Computational notebook: an antibody Fv against a DprA winged helix domain

The target was the DprA winged helix domain-containing protein from Chthoniobacter; the sequence used may be a single domain of it. DprA proteins are best known for helping bacteria take up and recombine foreign DNA.

Target sequence: MTMDAHPKIPWPGTYLGRLQAVTLELRNCGAQASVEMLMERFSGVTPEQVEATLAALVLFGRVDKKGDLFVVTGKE

The binder was an antibody Fv, with a heavy and a light variable domain.

Starting design: VH: EVQLVESGGGLVQPKGSLKLSCAASGFNFDDYNMNWVRQAPGKGLEWVARITSKILLGATYYADSVKDRFTISRDDSQSMLYLQMNNLKTEDTAMYYCVRSKSEDFDPPDDYYFAYWGQGTLVTVSA VL: DIQMTQSTSSLSASLGDRVTISCRASQDISNYLNWYQQKPDGTVKVLIYYASKLASGVPSRFSGSGSGTDYSLTISNLEQEDIATYFCQQYNSVTYTFGGGTKLEIK

This is the structural model for those sequences.
Amino acid sequence: MTMDAHPKIPWPGTYLGRLQAVTLELRNCGAQASVEMLMERFSGVTPEQVEATLAALVLFGRVDKKGDLFVVTGKE
Amino acid sequence: EVQLVESGGGLVQPKGSLKLSCAASGFNFDDYNMNWVRQAPGKGLEWVARITSKILLGATYYADSVKDRFTISRDDSQSMLYLQMNNLKTEDTAMYYCVRSKSEDFDPPDDYYFAYWGQGTLVTVSA
Amino acid sequence: DIQMTQSTSSLSASLGDRVTISCRASQDISNYLNWYQQKPDGTVKVLIYYASKLASGVPSRFSGSGSGTDYSLTISNLEQEDIATYFCQQYNSVTYTFGGGTKLEIK
């Protein structure tokens, strides 16, 4: 799986929008991605914001952290 | 008061190893991302590594110049930050600073900068 | 890593002058840029964060501007205490990077 060059997605302004957008982009990356890979998908974002959104997804059981990768659990 | 006190610097030969420590006090250590920044004599500042807070799952990131040779770690129960440095090179000679960000709050993030710096510990790598 | 270039490594100016220090990023960093001052004794403090916001306790003669890849720090009405080295630093990537620094001297 490769992330082709295309316009970055504006970082959502709401907490729920961030959860939804990061979940979608994880699935678009083959159901797993690193923070660095997600940083390349979004504009107007810091690593800390991506990390915080991923940590929430891990807490909610939608994503597992495996080393540097965050992997969608298959729960919906 | 926020205090960061580095230790463990010294003289080491190329390809050697050294472990730096930073004792933190005056804040809830496990709430903050922590960083190492270095400065070679007569040179500029270089960010080396970051480890995220407990709530951000302790993720680690490294500058390209040190990746695979250095390991950042933390012990939240002792409020200690570490830098394990392996396969040292002469270009690793620098003052190493333990650094904390201004805020533990990641949203909104516009005031995210290095606010608290220790006084540093000197690492000299020479044959 | 995002490269941060400060093309001027040293700069001399007179008291009362207005000086501008430039910083260029190798890619758009969306204003996630800080300016730091390092005094001759080695102490470091932030002056400007988020490209243009003045940090608490910093004199208003310091200002930041720019967007995208090109950013500037301006010091108006230069004072003796402004003898320092100035660094830009980006935080739009998982790896933070500093510019090479600009040393300011008063002639």
């Amino acid at each position: 799986m490769t992330m082709d060059a295309h316009p970055k997605i504006p970082w959502p302004g709401t907490y729920l929008g961030r959860l939804q957008a990061v979940t979608l982009e994880l699935r678009n990356c083959g159901a797993q991605a690193s923070v660095e890979m997600l940083m390349e998908r979004f504009s107007g974002v810091t690593p800390e914001q991506v990390e915080a959104t991923l940590a929430a997804l891990v807490l909610f059981g939608r994503v597992d952290k495996k080393g540097d990768l965050f992997v969608v659990t298959g729960k919906e | 008061e926020v205090q960061l006190v580095e230790s463990g610097g010294g003289l080491v030969q190329p390809k050697g190893s050294l472990k730096l420590s930073c004792a933190a006090s005056g804040f809830n250590f496990d709430d903050y991302n922590m960083n190492w920044v270095r400065q070679a004599p007569g040179k500029g500042l270089e960010w080396v590594a970051r480890i995220t807070s407990k709530i951000l799952l302790g993720a680690t990131y490294y500058a390209d110049s040190v990746k695979d040779r250095f390991t950042i770690s933390r012990d939240d129960s002792q409020s200690m930050l570490y830098l394990q440095m392996n396969n040292l090179k002469t270009e690793d000679t620098a003052m190493y600073y333990c650094v904390r960000s201004k805020s533990e709050d990641f949203d909104p993030p516009d005031d995210y900068y290095f606010a608290y710096w220790g006084q540093g510990t000197l690492v000299t790598v020479s044959a | 890593d995002i490269q941060m270039t400060q093309s001027t490594s040293s700069l001399s100016a007179s008291l009362g002058d207005r000086v501008t220090i430039s910083c260029r990023a190798s890619q758009d960093i969306s204003n996630y840029l800080n300016w730091y001052q390092q005094k001759p004794d080695g102490t470091v403090k932030v002056l400007i964060y988020y490209a243009s916001k003045l940090a608490s306790g910093v004199p208003s003669r310091f200002s930041g501007s720019g967007s995208g890849t090109d950013y500037s720090l301006t010091i108006s009405n230069l004072e003796q205490e402004d003898i320092a080295t100035y660094f830009c630093q980006q935080y739009n990537s998982v790896t933070y990077t500093f510019g090479g620094g600009t040393k300011l001297e008063i002639k």

Every structure and every outcome below was computed, and nothing was measured at the bench. Residues are numbered sequentially along each chain as shown, not by an antibody scheme.

The site combined a loop, target Ser43 to Thr46, with the helix that follows it, which carries target Glu48, Gln49, Glu51, Ala52 and Ala55. Target Arg18, Val35, Glu36, Val58 and Lys65 lay around them. It was therefore a mixed surface: acidic at Glu48 and Glu51, greasy around Ala55 and Val58, and rich in exposed backbone at the loop.

In the starting model, heavy Arg50 formed salt bridges with target Glu48 and Glu51, while heavy Leu56 and Leu57 covered the greasy part of the helix. In the third heavy loop, Asp107 paired with target Arg18, Phe106 and Tyr112 lay against target Glu48, and Pro109 rested on target Thr46 and Gln49. The light chain held the target loop through Tyr32, Tyr91 and Asn92, placed Val94 against target Val35, Glu36 and Pro47, and hydrogen-bonded target Glu48 through Tyr96. This design was the first incumbent.

1. The first mutant carried heavy L57Q + light Y32H. It scored far below the incumbent, which stayed in place. Heavy Leu57, in the second heavy loop, had packed on target Ala55, Val58 and Lys65; light Tyr32, in the first light loop, had covered target Gly44, Val45 and Thr46 and hydrogen-bonded the backbone of Gly44. The model found no trustworthy placement for the mutant, so its new contacts could not be read. Both edits put a more polar side chain where a largely nonpolar surface had been, which may have cost packing, but the pair could not be separated.

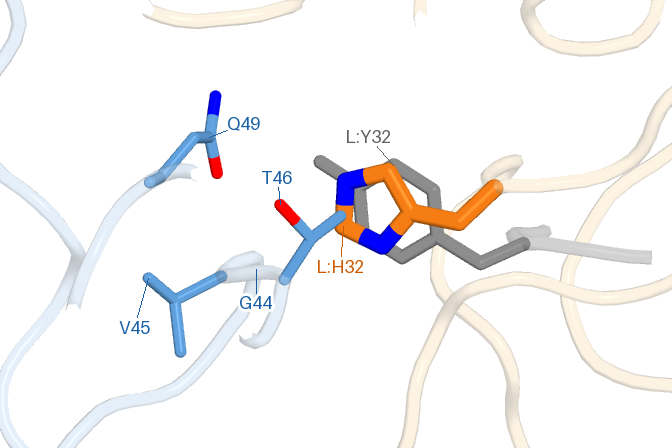
Light Y32H near target Gly44, Val45, Thr46 and Gln49, with the old side chain in gray, the new one in orange and the target's residues in blue. Throughout, dashed lines are the polar contacts of just the one model drawn; the description keeps to bonds found in a majority of the models.

2. Next came heavy D107W + light Y32L, again on the starting design. This mutant was predicted to bind far more weakly, and the incumbent was kept. Heavy Asp107 had held a salt bridge with target Arg18, which an uncharged tryptophan cannot form. Light Leu32 was still greasy but no longer aromatic. Either change might have hurt; with no reliable pose for the mutant, the share of each stayed unknown.

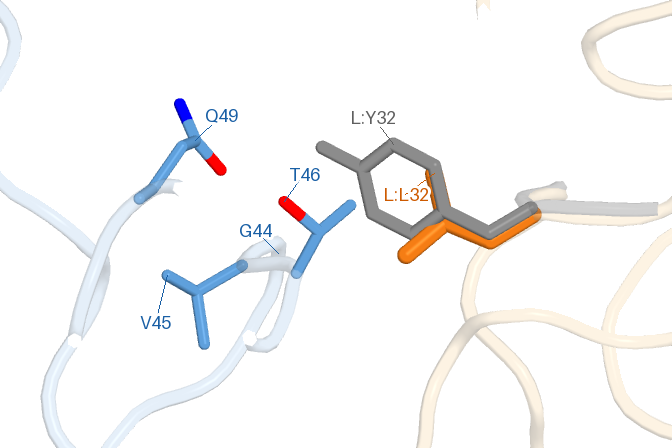
Light Y32L laid onto the earlier design's pose, with target Gly44, Val45, Thr46 and Gln49.

3. A single edit followed, light S30L. It was predicted to be strongly deleterious, so the incumbent did not change. Light Ser30 sat in the first light loop and made only a glancing contact with target Gly44. A small polar residue had become a bulky greasy one beside exposed loop backbone, a plausible mismatch in both size and polarity. The mutant's binding mode could not be modelled with confidence, so this remained an inference.

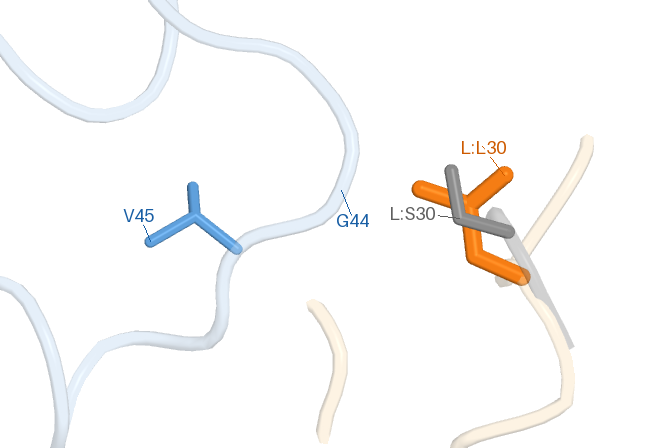
Light S30L beside target Gly44 and Val45.

4. The mutant heavy A59S + light S93D was tried on the same incumbent. It was predicted to be neutral, and the incumbent was retained. Heavy Ala59 had brushed target Lys65; Ser59 did the same and also reached target Phe70. Light Ser93, in the third light loop, had grazed target Met39 and Pro47, and Asp93 kept only the contact with Pro47. Elsewhere heavy Arg50 lost its salt bridge with target Glu48. Both positions lay at the margin of the interface, which may be why so little changed overall.

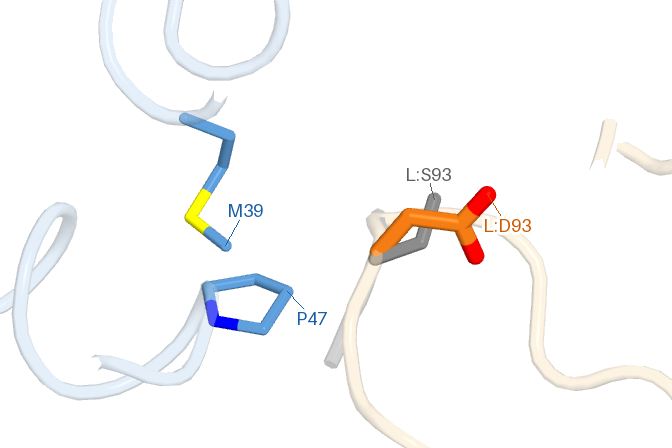
Light S93D near target Met39 and Pro47.

5. Light Y91M was tested alone. Its score was level with the incumbent's, so it was not carried forward. Light Tyr91, in the third light loop, had packed on target Thr46; Met91 touched Thr46 and Pro47 only lightly. Nearby contacts were reshuffled: heavy Pro108 took over packing on target Gln49 from heavy Pro109, and light Val94 let go of target Pro47. Methionine is also large and mostly nonpolar, which may be why the exchange was tolerated.

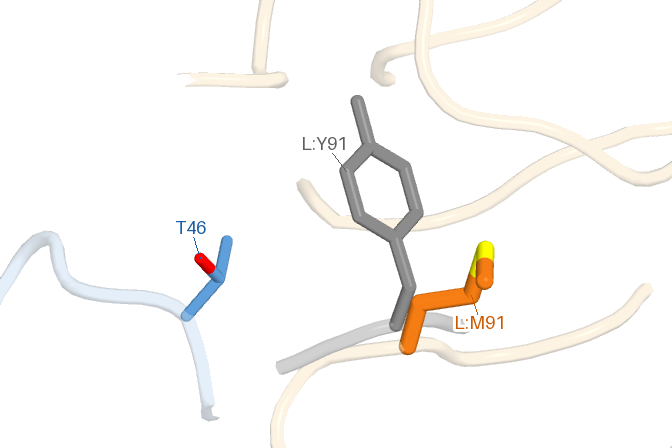
Light Y91M at target Thr46.

6. The next mutant combined heavy L57N + light V94I. Binding was predicted to diminish greatly, and the incumbent stood. Heavy Leu57 had covered target Ala55, Val58 and Lys65, and asparagine offers that patch a shorter, polar side chain. Light Val94 had packed on target Val35, Glu36 and Pro47; isoleucine is just as greasy but slightly larger. The polar swap looked the likelier problem on chemical grounds, yet no dependable pose emerged and the edits were not tested apart.

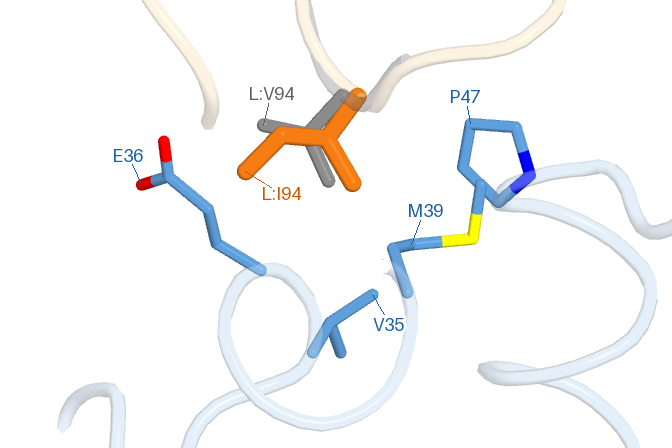
Light V94I laid onto the earlier design's pose, with target Val35, Glu36, Met39 and Pro47.

7. Heavy T52K + heavy P109H came next. This mutant scored far below the incumbent, which was left unaltered. Heavy Thr52, in the second heavy loop, had merely grazed target Glu51, and heavy Pro109, in the third, had packed on target Thr46 and Gln49. A lysine near an acidic residue might have been expected to help, so charge alone did not explain the result. The modelled complex was too uncertain to show what went wrong, or which edit was responsible.

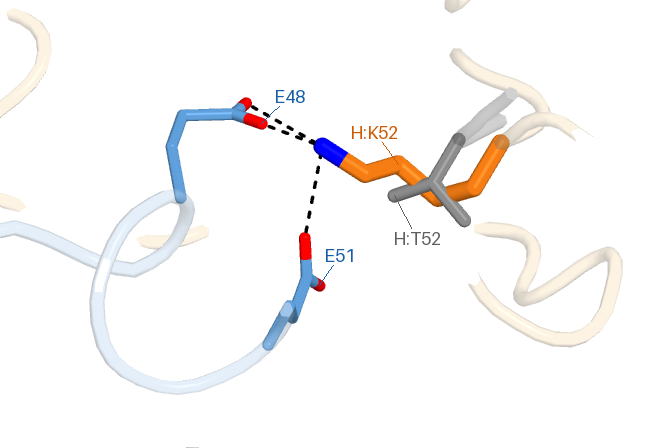
Heavy T52K near target Glu48 and Glu51.

8. Light Y32F was made alone, still on the starting design. It was predicted to bind more tightly and became the new incumbent. Tyr32 had packed on target Gly44, Val45 and Thr46 and hydrogen-bonded the backbone of Gly44. Phe32 gave up that hydrogen bond but kept all three packing contacts. The only chemical difference was the hydroxyl, so the aromatic ring probably did the useful work here, and burying the polar group may have cost more than its hydrogen bond returned.

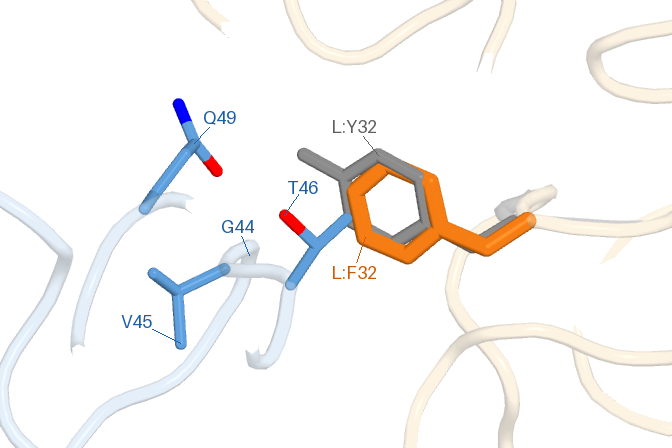
Light Y32F over target Gly44, Val45, Thr46 and Gln49.

9. On the Phe32 design, heavy L57F + light Y96F was tried. The mutant was predicted to be strongly deleterious, and the incumbent was kept. Heavy Leu57 had packed on target Ala55, Val58 and Lys65, where phenylalanine is bulkier. Light Tyr96, in the third light loop, had hydrogen-bonded target Glu48, and phenylalanine lacks the hydroxyl needed for that. Either loss of fit or loss of the polar contact could have contributed; the pose was too unsure to say which.

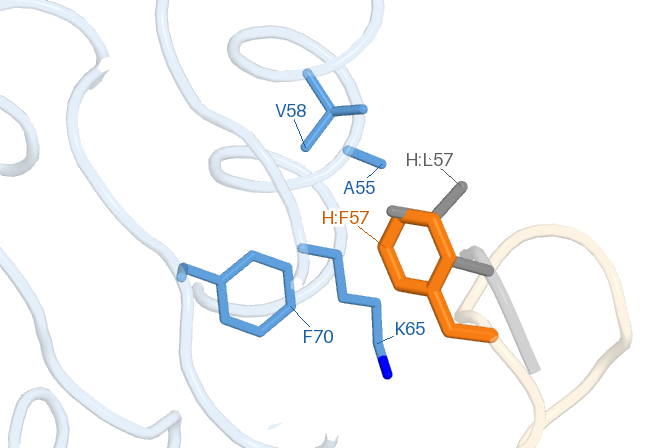
Heavy L57F near target Ala55, Val58, Lys65 and Phe70.

10. Heavy P109N was tested by itself. It scored below the incumbent, a plain loss though not a collapse, and was dropped. Pro109 had packed on target Thr46 and Gln49, whereas Asn109 held no lasting contact with the target. The salt bridge between heavy Asp107 and target Arg18 disappeared as well. Replacing a compact nonpolar residue with a polar one probably weakened the packing, and the neighboring loop contact went with it.

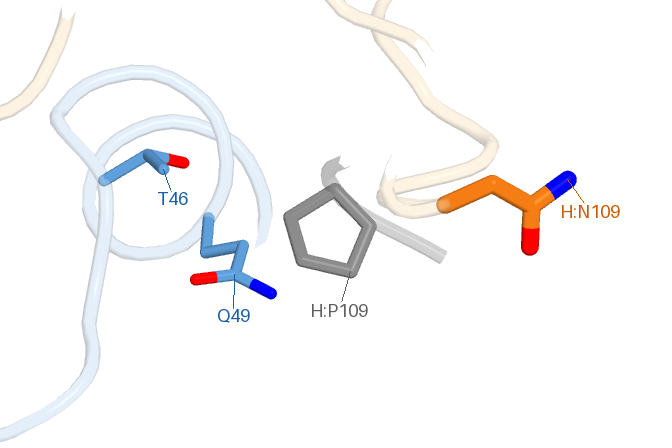
Heavy P109N near target Thr46 and Gln49.

11. Heavy R50Y was the next single edit. It was predicted to bind far more weakly, leaving the incumbent in place. Heavy Arg50, in the second heavy loop, had formed salt bridges with both target Glu48 and Glu51. Tyrosine carries no positive charge to answer those two acids, which probably explains much of the drop. No firm pose was obtained for the mutant.

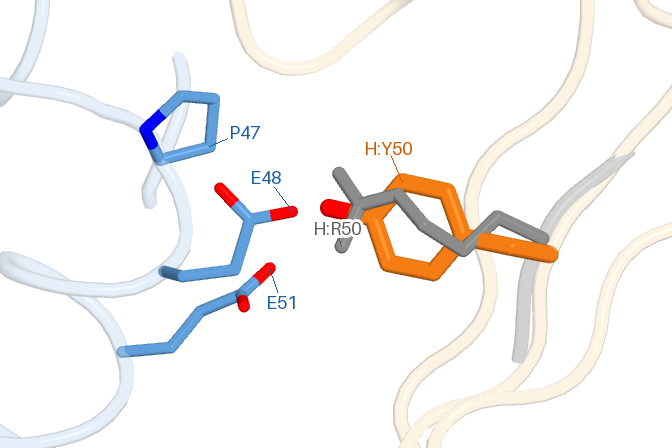
Heavy R50Y laid onto the earlier design's pose, with target Pro47, Glu48 and Glu51.

12. Light Y96V was then tried alone. The prediction was again a large loss of binding, and the incumbent remained. Tyr96 had hydrogen-bonded target Glu48. Valine is smaller and wholly nonpolar, so it could offer that acid no polar partner, a likely reason for the fall. The prediction did not settle on a clear binding mode.

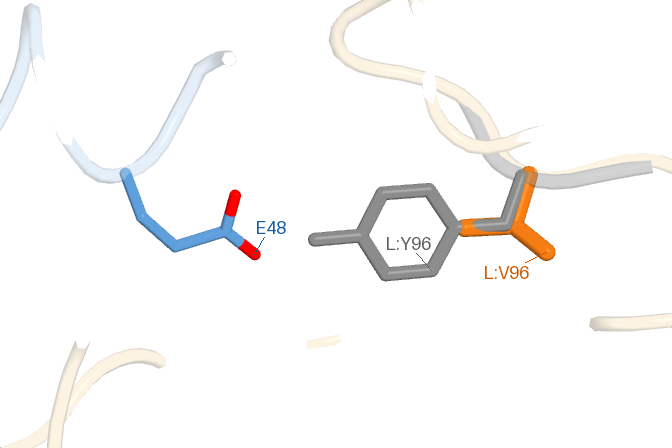
Light Y96V laid onto the earlier design's pose, with target Glu48.

13. Heavy T52N + heavy D107E followed. This mutant scored far below the incumbent and was not kept. Heavy Thr52 had only skimmed target Glu51, while heavy Asp107 had held the salt bridge with target Arg18. Glutamate keeps the negative charge but is longer, so charge by itself may not be enough at this spot. That reading was tentative, since the edits came together and the new pose was unreliable.

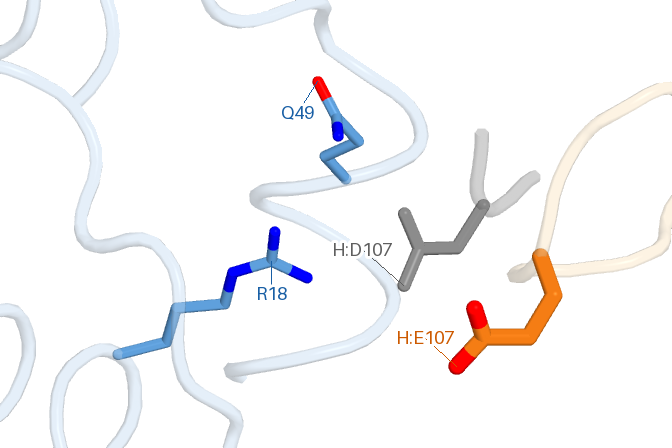
Heavy D107E laid onto the earlier design's pose, with target Arg18 and Gln49.

14. Heavy I55A + light S30D was made on the same Phe32 design. It was predicted to boost binding, and both edits were carried into a new incumbent. Heavy Ile55, in the second heavy loop, had lightly touched target Ala55, and Ala55 of the heavy chain did likewise. Light Ser30 had made only a slight contact with target Gly44; Asp30 packed on that glycine and hydrogen-bonded its backbone. The visible gain lay on the light chain, where a small polar side chain suited exposed backbone, but the two edits were never separated.

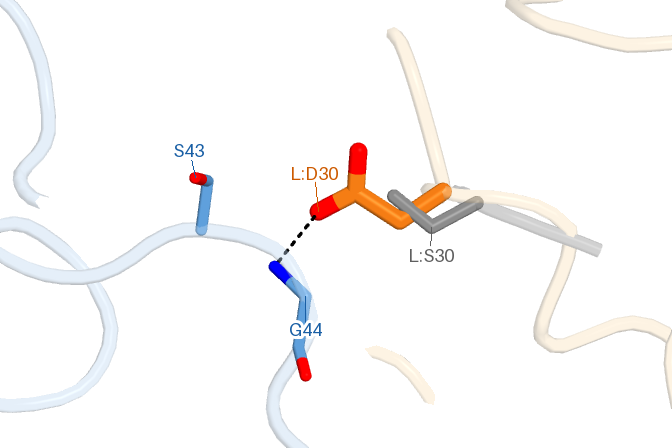
Light S30D near target Ser43 and Gly44.

15. Heavy R50S was tested on the updated design. It was predicted to be strongly deleterious, and the incumbent held. Arg50 had again bridged target Glu48 and Glu51. Serine is short and uncharged, so it could not replace either salt bridge, which is the probable cause. The mutant's own contacts could not be assigned with any confidence.

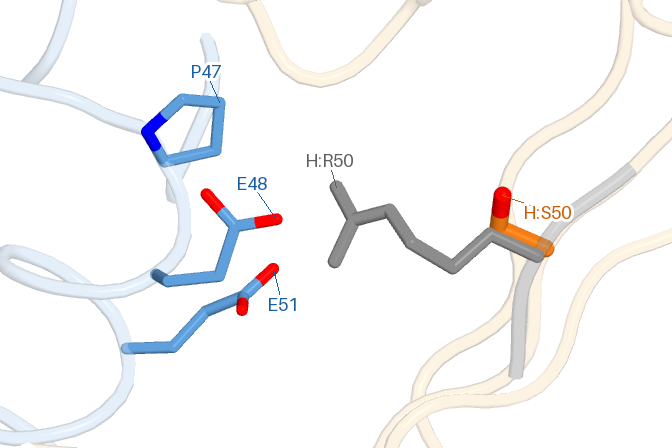
Heavy R50S laid onto the earlier design's pose, with target Pro47, Glu48 and Glu51.

16. The mutant heavy Y112V + light Y96R came next. It scored above the incumbent and replaced it, with both edits retained. Heavy Tyr112, in the third heavy loop, had packed on target Glu48, and Val112 still did. Light Tyr96 had hydrogen-bonded the same glutamate; Arg96 formed a salt bridge with it instead. Opposite charges offer a reasonable explanation for the improvement, although the contribution of heavy Val112 was not isolated.

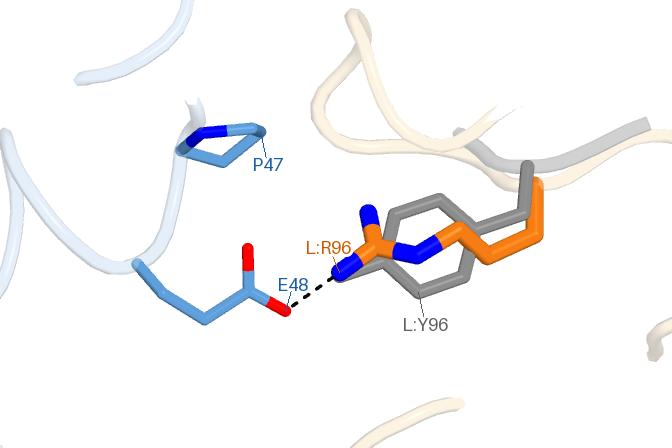
Light Y96R near target Pro47 and Glu48.

17. Heavy S101D was made alone on that design. It was predicted to be beneficial and became the incumbent. Heavy Ser101, in the third heavy loop, had made no lasting contact with the target, and Asp101 came close to target Glu48, a pairing of like charges that should not help in itself. Meanwhile heavy Phe106 gained packing on target Glu48 and a hydrogen bond from its backbone to target Gln49, while heavy Val112 lost its packing on Glu48. The gains at Phe106 may have outweighed the repulsion, but the contacts did not settle the matter.

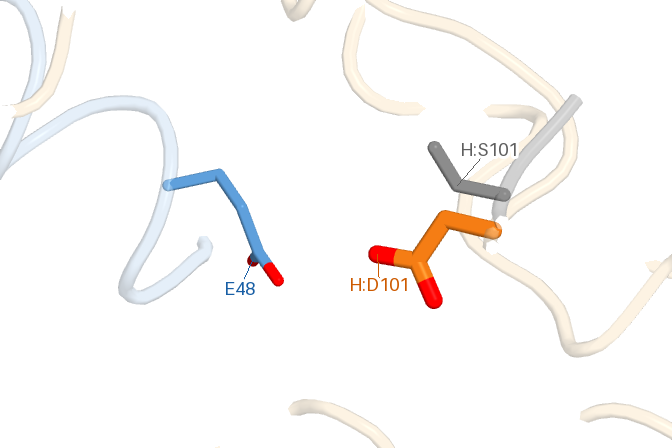
Heavy S101D near target Glu48.

The last incumbent was the best design overall, and it was predicted to bind far more tightly than the starting one. It carried heavy I55A + S101D + Y112V and light S30D + Y32F + Y96R.

Final design: VH: EVQLVESGGGLVQPKGSLKLSCAASGFNFDDYNMNWVRQAPGKGLEWVARITSKALLGATYYADSVKDRFTISRDDSQSMLYLQMNNLKTEDTAMYYCVRDKSEDFDPPDDVYFAYWGQGTLVTVSA VL: DIQMTQSTSSLSASLGDRVTISCRASQDIDNFLNWYQQKPDGTVKVLIYYASKLASGVPSRFSGSGSGTDYSLTISNLEQEDIATYFCQQYNSVTRTFGGGTKLEIK

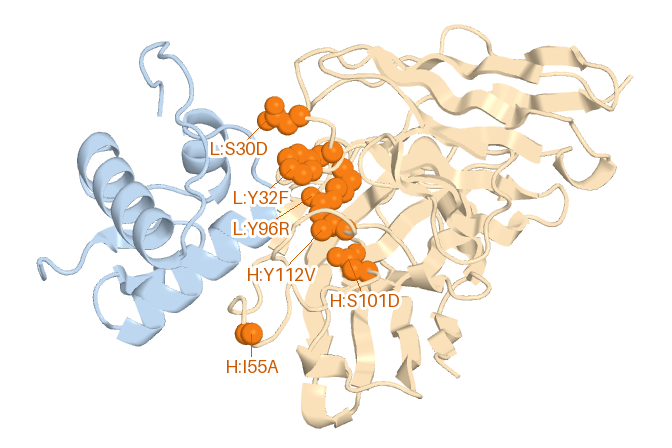
The whole final complex, with the target in pale blue, the binder in pale orange and the side chains that differ from the start as orange spheres.

What this target wants from a binder, as far as the predictions go, starts with positive charge facing its acidic helix. Heavy Arg50 answered target Glu48 and Glu51, and both uncharged replacements were predicted to be very costly. Light position 96 also favored a group able to engage Glu48: tyrosine served, valine alone did badly, and arginine appeared in a better design, though alongside another edit.

The target loop favored an aromatic, nonpolar side chain at light position 32, where phenylalanine beat tyrosine; histidine and leucine fared badly there, but only in paired mutants. At light position 30 the predictions favored something small and polar. Leucine alone was poor, while aspartate reached the backbone of target Gly44 in an improved pair.

Heavy Leu57 is best left alone over target Ala55, Val58 and Lys65: glutamine, asparagine and phenylalanine all came with large predicted losses, each with a second edit that may share the blame. Heavy Pro109 also merits keeping, since asparagine alone weakened the prediction. Heavy Asp107 appears to matter for target Arg18, although its own replacements were tested only in pairs.

The edges were more forgiving. Light Tyr91 accepted methionine, and the joint change at heavy 59 and light 93 was neutral. The benefit of heavy Asp101 is best treated as specific to this design, not as a reason to place acids near Glu48. Above all, the predictions advise against removing the positive charge at heavy 50, putting a bulky greasy residue at light 30, or leaving Glu48 without a polar or charged partner at light 96.